# Antibody substitutions against a DUF1905 domain-containing protein

The target is a DUF1905 domain-containing protein: MEHIFTAKIERFEMQGGWHYVLVPIELSKPLEYLAINFGFIAVNAKIGSSSWETSLLPKGDGRHFIALPAKIRSKEKLSRGTEIEVSFETRTGKKK

The starting antibody Fv and first template, numbered sequentially along each chain: VH: EVTLKESGPALVKPTQTLTLTCTFSGFSFNDRGAYIGWIRQPPGKALEWLANINAFDRKVYNPSLKNRLTISKDTSKNQVVLTMTNMDPVDTATYYCARGTALGIEVWGQGTMVTVSS VL: DIQMTQSPSSLSASVGDRVTITCLASEDIIYYLAWYQQKPGKAPKLLIYAADKLHSGVPSRFSGSGSGTDYTLTISSLQPEDFATYYCQQSWGKAATFGGGTKVEIK

Structure prediction before any mutation:
């Protein structure tokens, strides 16, 4: 099942901090039962013409984010503050 | 007030199975991304993570101990239970119950000392 | 497993000193790195989560920094109550792992 949202590209303020988009809670909350390890939800993400394997990453406050790797940002010409449409679908379903 | 309290035997003989119970209060498992887990610390040594369980019954085990560990929960009793099989004197440690997320462990129980000896 | 190499294993410093403790991860842990303080006979206490975020109630003299494989805990002005052992911990991989600890001794 594909999930689609629009979000503003943000950056963590630490040195070397990631660029990311915050996933709307109405999309991530129903998917929490798929979390593995320490709360990671495996997905294929898509922005523009780029698609890559990643995770919905726990932010610690009950929200999740998708990290935007430098390779993807360069290819899609993405920068902090840009609003972008993001889609994702889960890579592995729960087998029980 | 969030509390976690460990209970179980203080003394276990080699080869026996250890059962530890964590009784918790002051929070609900419906917190997103939260887990209750177990960490141990041998006297004078570093902390070692053992296992976690979350509200959706997802379980994660320390790979070096996973054949010996079982974690479960009983939400009606606000309890998380750890069993560890085939205890050995090297497993002598303080065992902590804790609550956290992937980003850090916010609440720790006071710990319970378990001695494994003949 | 991701190994955490913490250094130094112990240090001695004066009140008011700037103290730096480092952790090296055997692979990129992104920012899933926490720091704990443990005093003798007590459970550990969370200081820093998500590499650089100060946990509620922790004095501002504590700070975390780093990314990738290299992480640092800094105490900007050491206080007598900072006598403790400090641990880093990662939770990026399939298992959480702790560093070996750093014992900080205060004069």
């Amino acid at each position: 099942m594909e999930h689609i949202f629009t979000a503003k590209i943000e950056r963590f303020e630490m040195q070397g901090g990631w660029h990311y988009v915050l996933v709307p809670i109405e999309l991530s909350k129903p998917l929490e039962y798929l979390a593995i390890n320490f709360g990671f939800i495996a997905v294929n993400a898509k922005i523009g013409s780029s698609s890559w394997e990643t995770s919905l990453l726990p932010k610690g406050d009950g929200r999740h984010f998708i990290a935007l790797p430098a390779k993807i940002r360069s290819k899609e010409k993405l920068s902090r503050g840009t609003e972008i449409e993001v889609s994702f679908e889960t890579r592995t379903g729960k087998k029980k | 007030e969030v509390t976690l309290k460990e209970s179980g035997p203080a003394l276990v003989k080699p080869t026996q199975t250890l059962t530890l119970t964590c009784t918790f209060s002051g929070f609900s498992f419906n917190d997103r991304g939260a887990y209750i887990g177990w960490i141990r610390q041998p006297p004078g040594k570093a902390l070692e993570w053992l296992a976690n369980i979350n509200a959706f019954d997802r379980k994660v085990y320390n790979p070096s101990l996973k054949n010996r560990l079982t974690i479960s929960k009983d939400t009606s009793k606000n309890q998380v239970v750890l069993t560890m099989t085939n205890m050995d004197p090297v497993d002598t440690a303080t065992y902590y119950c804790a609550r956290g997320t992937a980003l850090g462990i916010e609440v720790w129980g006071q710990g319970t000392m378990v001695t494994v000896s003949s | 497993d991701i190994q955490m190499t913490q250094s130094p294993s112990s240090l001695s410093a004066s009140v008011g000193d700037r103290v730096t403790i480092t952790c090296l991860a055997s692979e990129d842990i992104i920012y899933y790195l926490a720091w704990y303080q443990q005093k003798p006979g007590k459970a550990p206490k969370l200081l820093i989560y998500a590499a650089d975020k100060l946990h509620s109630g922790v004095p501002s003299r504590f700070s975390g920094s780093g990314s990738g494989t290299d992480y640092t805990l800094t105490i900007s002005s050491l206080q007598p109550e900072d006598f403790a052992t400090y641990y880093c911990q990662q939770s990026w991989g399939k298992a959480a792992t702790f560093g070996g600890g750093t014992k900080v001794e205060i004069k």

Every structure and outcome here is a computed prediction, and none comes from measurement.

## Trial 1

Light-chain Tyr32 rests against target Phe40, Leu57 and Pro58 and hydrogen-bonds to the Pro58 backbone. Is p.Tyr32Phe bad news for binding?

Yes, it is predicted to be bad news, and the template stays. The variant cannot be placed reliably on the target. Phenylalanine keeps the ring but lacks the hydroxyl, so the missing hydrogen bond is the likely cost.

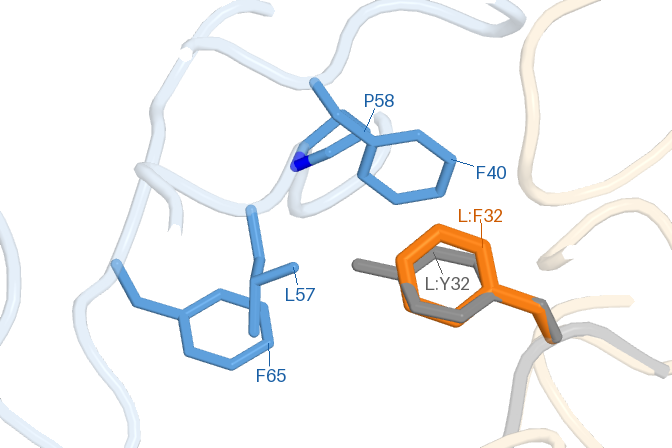
Light-chain p.Tyr32Phe overlaid on the template's pose, with the old side chain gray, the new one orange, and target Phe40, Leu57, Pro58 and Phe65 blue. Only one of the repeated predictions is pictured each time, with dashes for its possible hydrogen bonds; the text goes by what most predictions agree on, which may be fewer bonds.

## Trial 2

Heavy-chain Arg58 hydrogen-bonds to the backbone of target Tyr33 but lies near the positive charge of target Lys94. Is binding up, down or flat after p.Arg58Glu?

Down, by prediction, so arginine stays. No dependable structure emerges. Glutamate should suit the nearby lysine, but it cannot donate arginine's hydrogen bond, which may matter more.

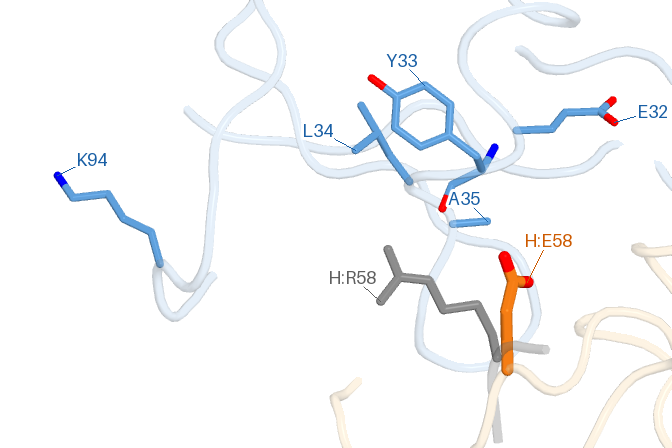
Heavy-chain p.Arg58Glu with target Glu32, Tyr33, Leu34 and Lys94.

## Trial 3

Heavy-chain Arg32 forms a salt bridge with target Glu32 and touches target Gly62 and the like-charged Lys29. Would p.Arg32Ile bind more weakly than the template, or more strongly?

More weakly, the prediction says, and it is dropped. Its position on the target is uncertain. Losing the salt bridge probably outweighs any relief from repulsion.

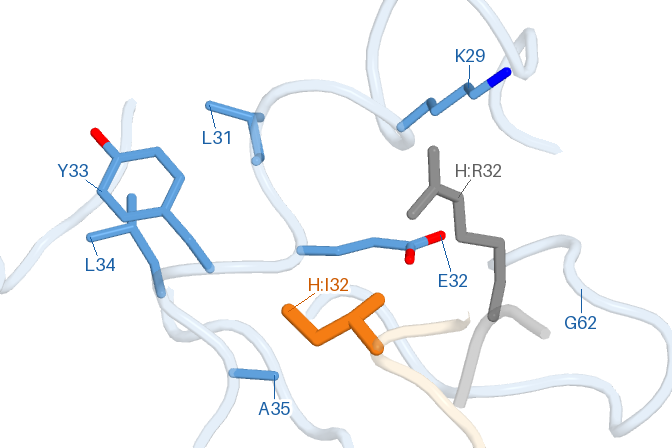
Heavy-chain p.Arg32Ile overlaid on the template's pose, near target Lys29, Glu32 and Gly62.

## Trial 4

Heavy-chain Leu103 touches target Gly60, and light-chain Ser91 touches target Phe38. Is heavy-chain p.Leu103Ile / light-chain p.Ser91Thr an upgrade?

No, a predicted downgrade, and neither is kept. The new contacts are unclear. Both side chains now branch next to the backbone and might fit poorly, but the pair cannot show which is responsible.

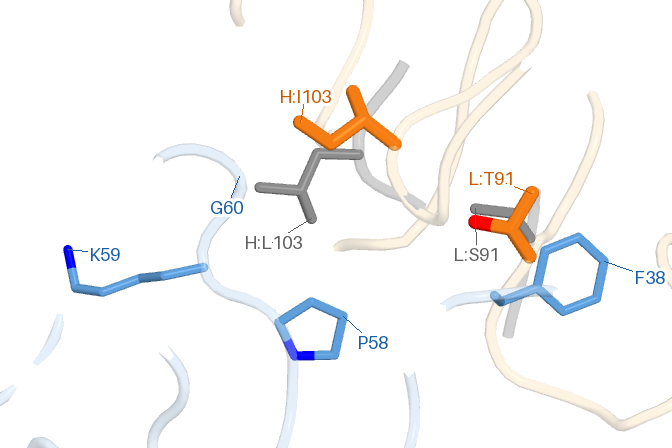
Heavy-chain p.Leu103Ile / light-chain p.Ser91Thr with target Phe38, Pro58, Lys59 and Gly60.

## Trial 5

Light-chain Ala95, in CDR-L3, only grazes target Phe38. Is p.Ala95Leu bad news?

No, the prediction is neither good nor bad, and the template stays. Leucine finds no lasting contact with the target, so its extra hydrophobic surface apparently goes unused.

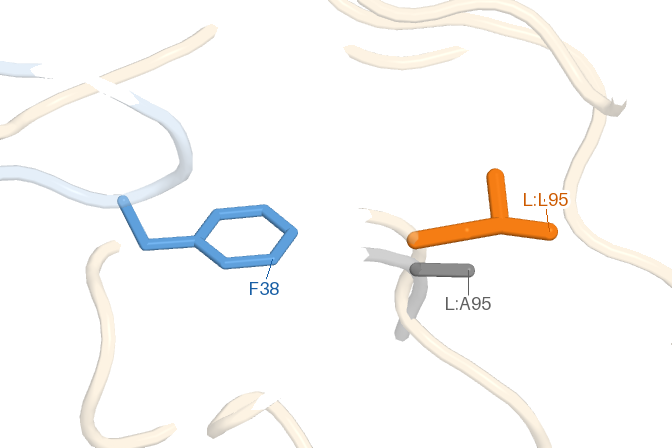
Light-chain p.Ala95Leu with target Phe38.

## Trial 6

Light-chain Gly93, in the same loop, brushes target Asn37 and Phe38. Does binding rise, fall or hold with p.Gly93Asp?

It is predicted to fall, so glycine remains. The modelled complex is too uncertain to read. There may be little room for a charged side chain, or the loop may need glycine's flexibility.

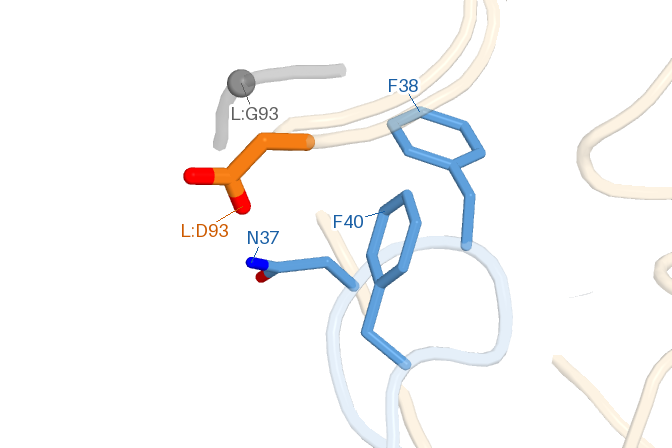
Light-chain p.Gly93Asp overlaid on the template's pose, near target Asn37, Phe38 and Phe40.

## Trial 7

Light-chain Ser91 sits against target Phe38. Would p.Ser91Tyr weaken or strengthen binding?

Weaker binding is expected, and serine stays. The variant has no trustworthy placement. Several binder residues already surround Phe38, and a tyrosine ring probably crowds them.

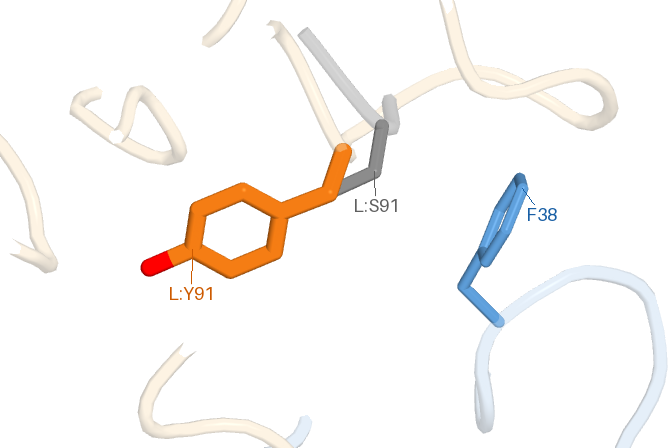
Light-chain p.Ser91Tyr overlaid on the template's pose, beside target Phe38.

## Trial 8

Light-chain Tyr31, in CDR-L1, lies against target Phe12 and Phe65. Is p.Tyr31Phe an upgrade?

Yes, a large predicted upgrade, and it becomes the template. Phe31 keeps both partners and adds target Met14, while light-chain Trp92 gains a backbone hydrogen bond with target Lys96. The oily patch around Phe31 probably prefers a ring without a hydroxyl, which is costly to take out of water.

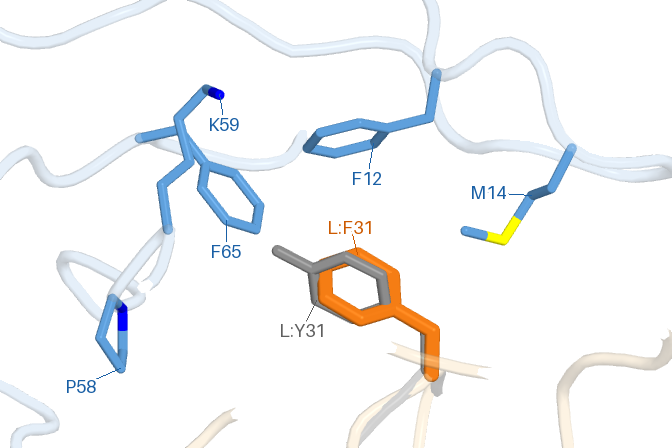
Light-chain p.Tyr31Phe with target Phe12, Met14 and Phe65.

## Trial 9

Light-chain Ile30 leans on target Trp18. Does p.Ile30Phe spell bad news?

Yes, predicted binding suffers, and isoleucine stays. Phe30 still touches Trp18, but light-chain Phe31 leaves target Phe12 and Phe65 for Trp18 as well. The backbone hydrogen bond of light-chain Trp92 moves from target Lys96 to Lys95. The larger ring seems to displace its neighbor from a favorable patch.

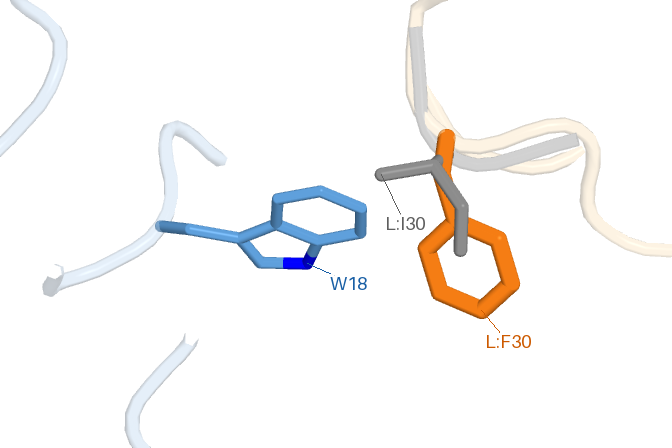
Light-chain p.Ile30Phe with target Trp18.

## Trial 10

Heavy-chain Asn52 scarcely reaches target Phe38, while light-chain Ile30 contacts target Trp18. Up, down or flat after heavy-chain p.Asn52Gly / light-chain p.Ile30Leu?

Flat, as computed, so the template is unchanged. Gly52 has no stable target contact, Leu30 touches target Trp18 and Phe65, and heavy-chain Val60 picks up Phe38. Both substitutions may be harmless, or their effects may cancel.

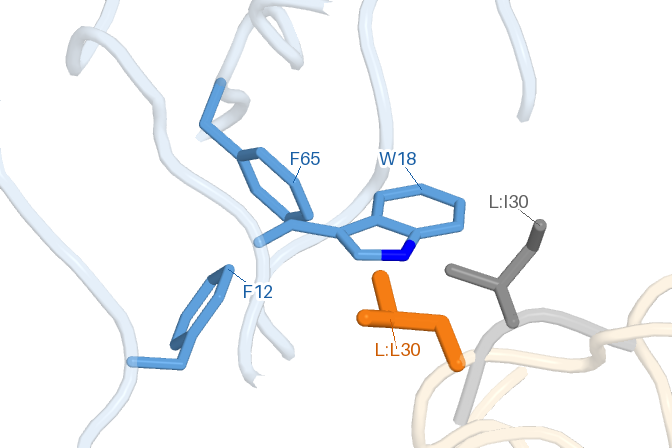
Light-chain p.Ile30Leu with target Phe12, Trp18 and Phe65.

## Trial 11

Light-chain Tyr32 now touches target Phe40 and Pro58, still bonding to the Pro58 backbone, and light-chain Ser91 meets target Phe38. Would p.Tyr32Phe / p.Ser91Gly bind more weakly or more strongly?

Far more weakly, by prediction, and the pair is discarded. No reliable complex is found. Losing the hydrogen bond and serine's packing together could compound the damage, though their shares cannot be separated.

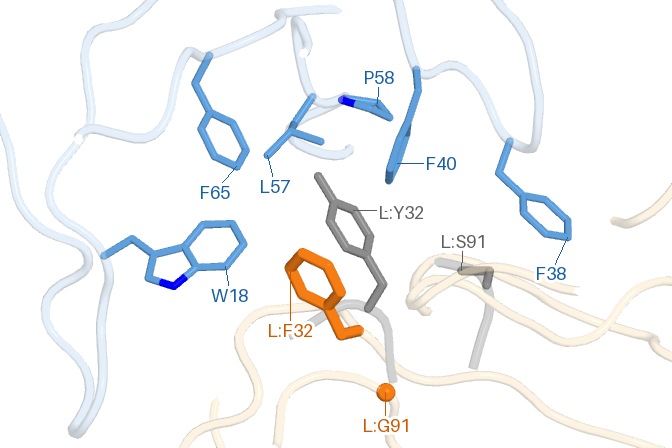
Light-chain p.Tyr32Phe / p.Ser91Gly with target Phe38, Phe40, Leu57 and Pro58.

## Trial 12

Heavy-chain Val60, in CDR-H2, rests on target Asn37. Is p.Val60Ser an upgrade?

No, more of a predicted sidegrade, and it is not adopted. The smaller serine only skims Asn37, which suggests that valine's packing contributes little.

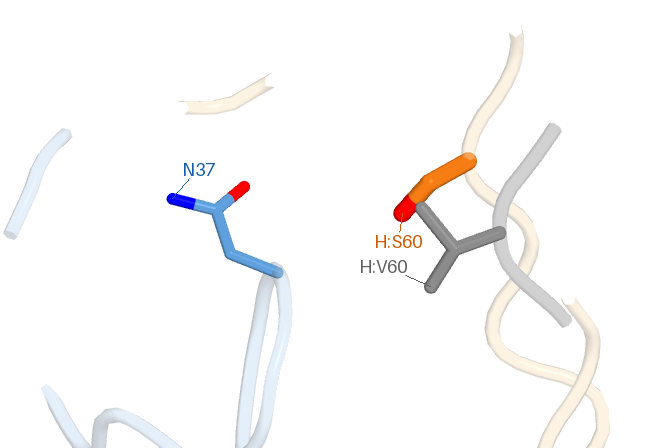
Heavy-chain p.Val60Ser with target Asn37.

## Trial 13

Heavy-chain Leu103, in CDR-H3, lies along target Lys59 and Gly60. Is p.Leu103Phe bad news for binding?

Yes, in the prediction it is, so leucine remains. Phe103 keeps both contacts and reaches target Pro58, but light-chain Tyr32 loses its packing there. The two rings may compete for the same proline.

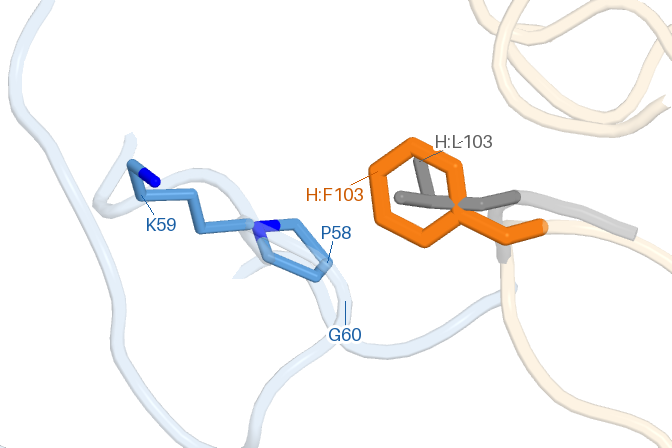
Heavy-chain p.Leu103Phe with target Pro58, Lys59 and Gly60.

## Trial 14

Light-chain Trp92 contacts target Phe40, Leu57 and Lys96, with a backbone hydrogen bond to the last. Does binding go up, go down or stay flat with p.Trp92Phe?

Up, as modelled, and this is the new template. Phe92 retains only Phe40, while light-chain Tyr32 regains Leu57. A smaller ring may let that tyrosine settle better, though the contacts do not fully explain the gain.

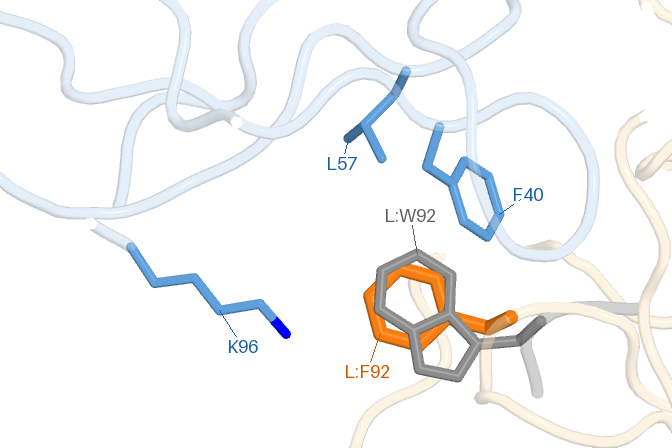
Light-chain p.Trp92Phe with target Phe40, Leu57 and Lys96.

## Trial 15

Heavy-chain Gly33 has no consistent target contact, and heavy-chain Val60 touches target Asn37. Would p.Gly33Arg / p.Val60Ser make binding weaker or stronger?

Stronger, it is predicted, and both join the template. Arg33 hydrogen-bonds to the backbone of target Gly60 and touches target Gly62, while Ser60 bonds to the Asn37 backbone. Heavy-chain Arg58 and Ala102 gain target Leu34 and Pro58, respectively. Heavy-chain Arg32 loses its packing against Gly62, as does light-chain Phe92 against target Phe40.

The new hydrogen bonds plausibly help. Serine alone is neutral on an earlier template, which points to arginine or to the combination, but arginine is untested alone.

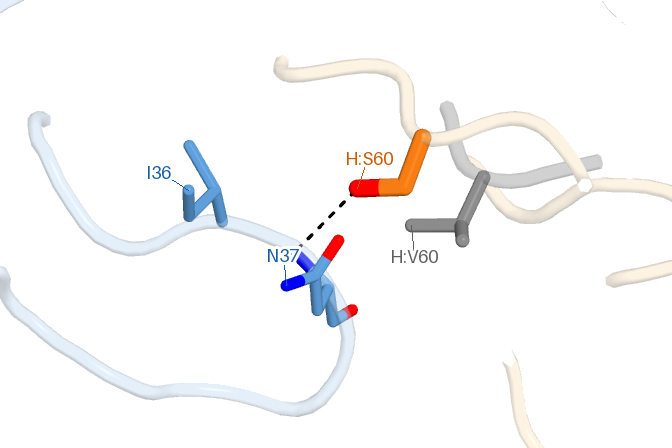
Heavy-chain p.Val60Ser with target Ile36 and Asn37.

## Trial 16

Light-chain Phe31 nestles among target Phe12, Met14 and Phe65. Is p.Phe31Tyr an upgrade on this template?

No, a computed downgrade, so phenylalanine stays. Tyrosine keeps the same partners, and light-chain Phe92 regains target Phe40, so lost contacts are not the explanation. As trial 8 suggests, a hydroxyl probably suits this nonpolar patch poorly.

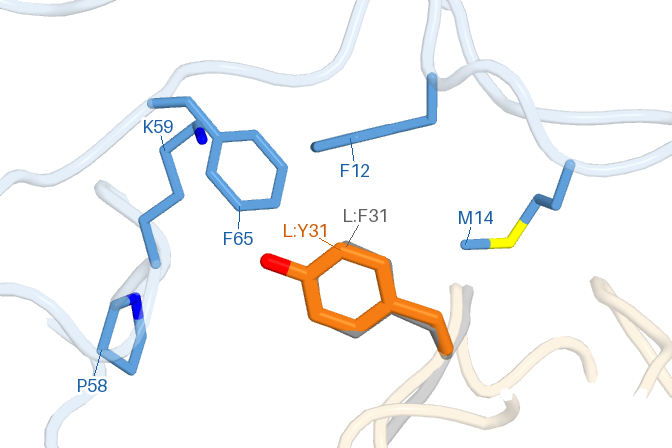
Light-chain p.Phe31Tyr with target Phe12, Met14 and Phe65.

## Which design is best overall?

The trial 15 variant is, with predicted binding far better than the start's. It carries heavy-chain p.Gly33Arg / p.Val60Ser and light-chain p.Tyr31Phe / p.Trp92Phe, and its interface is modelled with confidence.

Its sequence: VH: EVTLKESGPALVKPTQTLTLTCTFSGFSFNDRRAYIGWIRQPPGKALEWLANINAFDRKSYNPSLKNRLTISKDTSKNQVVLTMTNMDPVDTATYYCARGTALGIEVWGQGTMVTVSS VL: DIQMTQSPSSLSASVGDRVTITCLASEDIIFYLAWYQQKPGKAPKLLIYAADKLHSGVPSRFSGSGSGTDYTLTISSLQPEDFATYYCQQSFGKAATFGGGTKVEIK

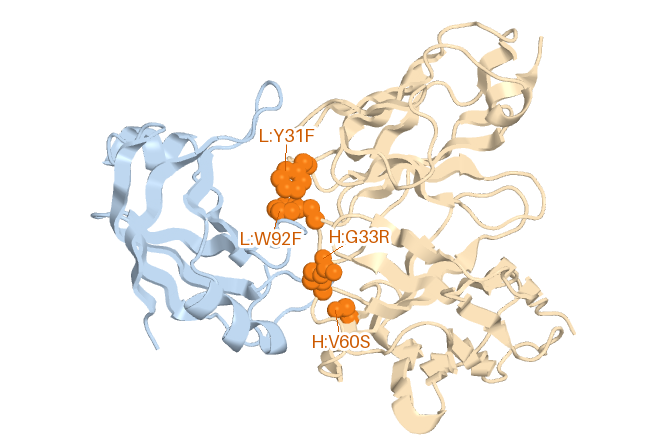
The whole final complex, with the target pale blue, the binder pale orange, and side chains that differ from the start as orange spheres.

## What does this target want from a binder?

On the light chain, the predictions favor aromatic rings matched to their surroundings. Position 31 does better with phenylalanine against target Phe12, Met14 and Phe65, whereas position 32 does better with tyrosine, whose hydroxyl can reach the target's Pro58 backbone. Position 92 favors phenylalanine over tryptophan, and position 30 an aliphatic side chain beside target Trp18.

On the heavy chain, they favor polar side chains with specific partners: Arg32 for the salt bridge to target Glu32, and Arg33 together with Ser60 for bonds to the target's loop backbones. Arginine is also preferred to glutamate at position 58, where it ends up against target Tyr33 and Leu34.

Target Phe38 is enclosed by heavy-chain Tyr35, Trp49, Asn52 and Ala102 and light-chain Ser91 and Ala96. Near it, the predictions favor keeping light-chain Ser91 and Gly93 small. They disfavor aspartate at light-chain 93 and bulky rings at light-chain 30, light-chain 91 and heavy-chain 103.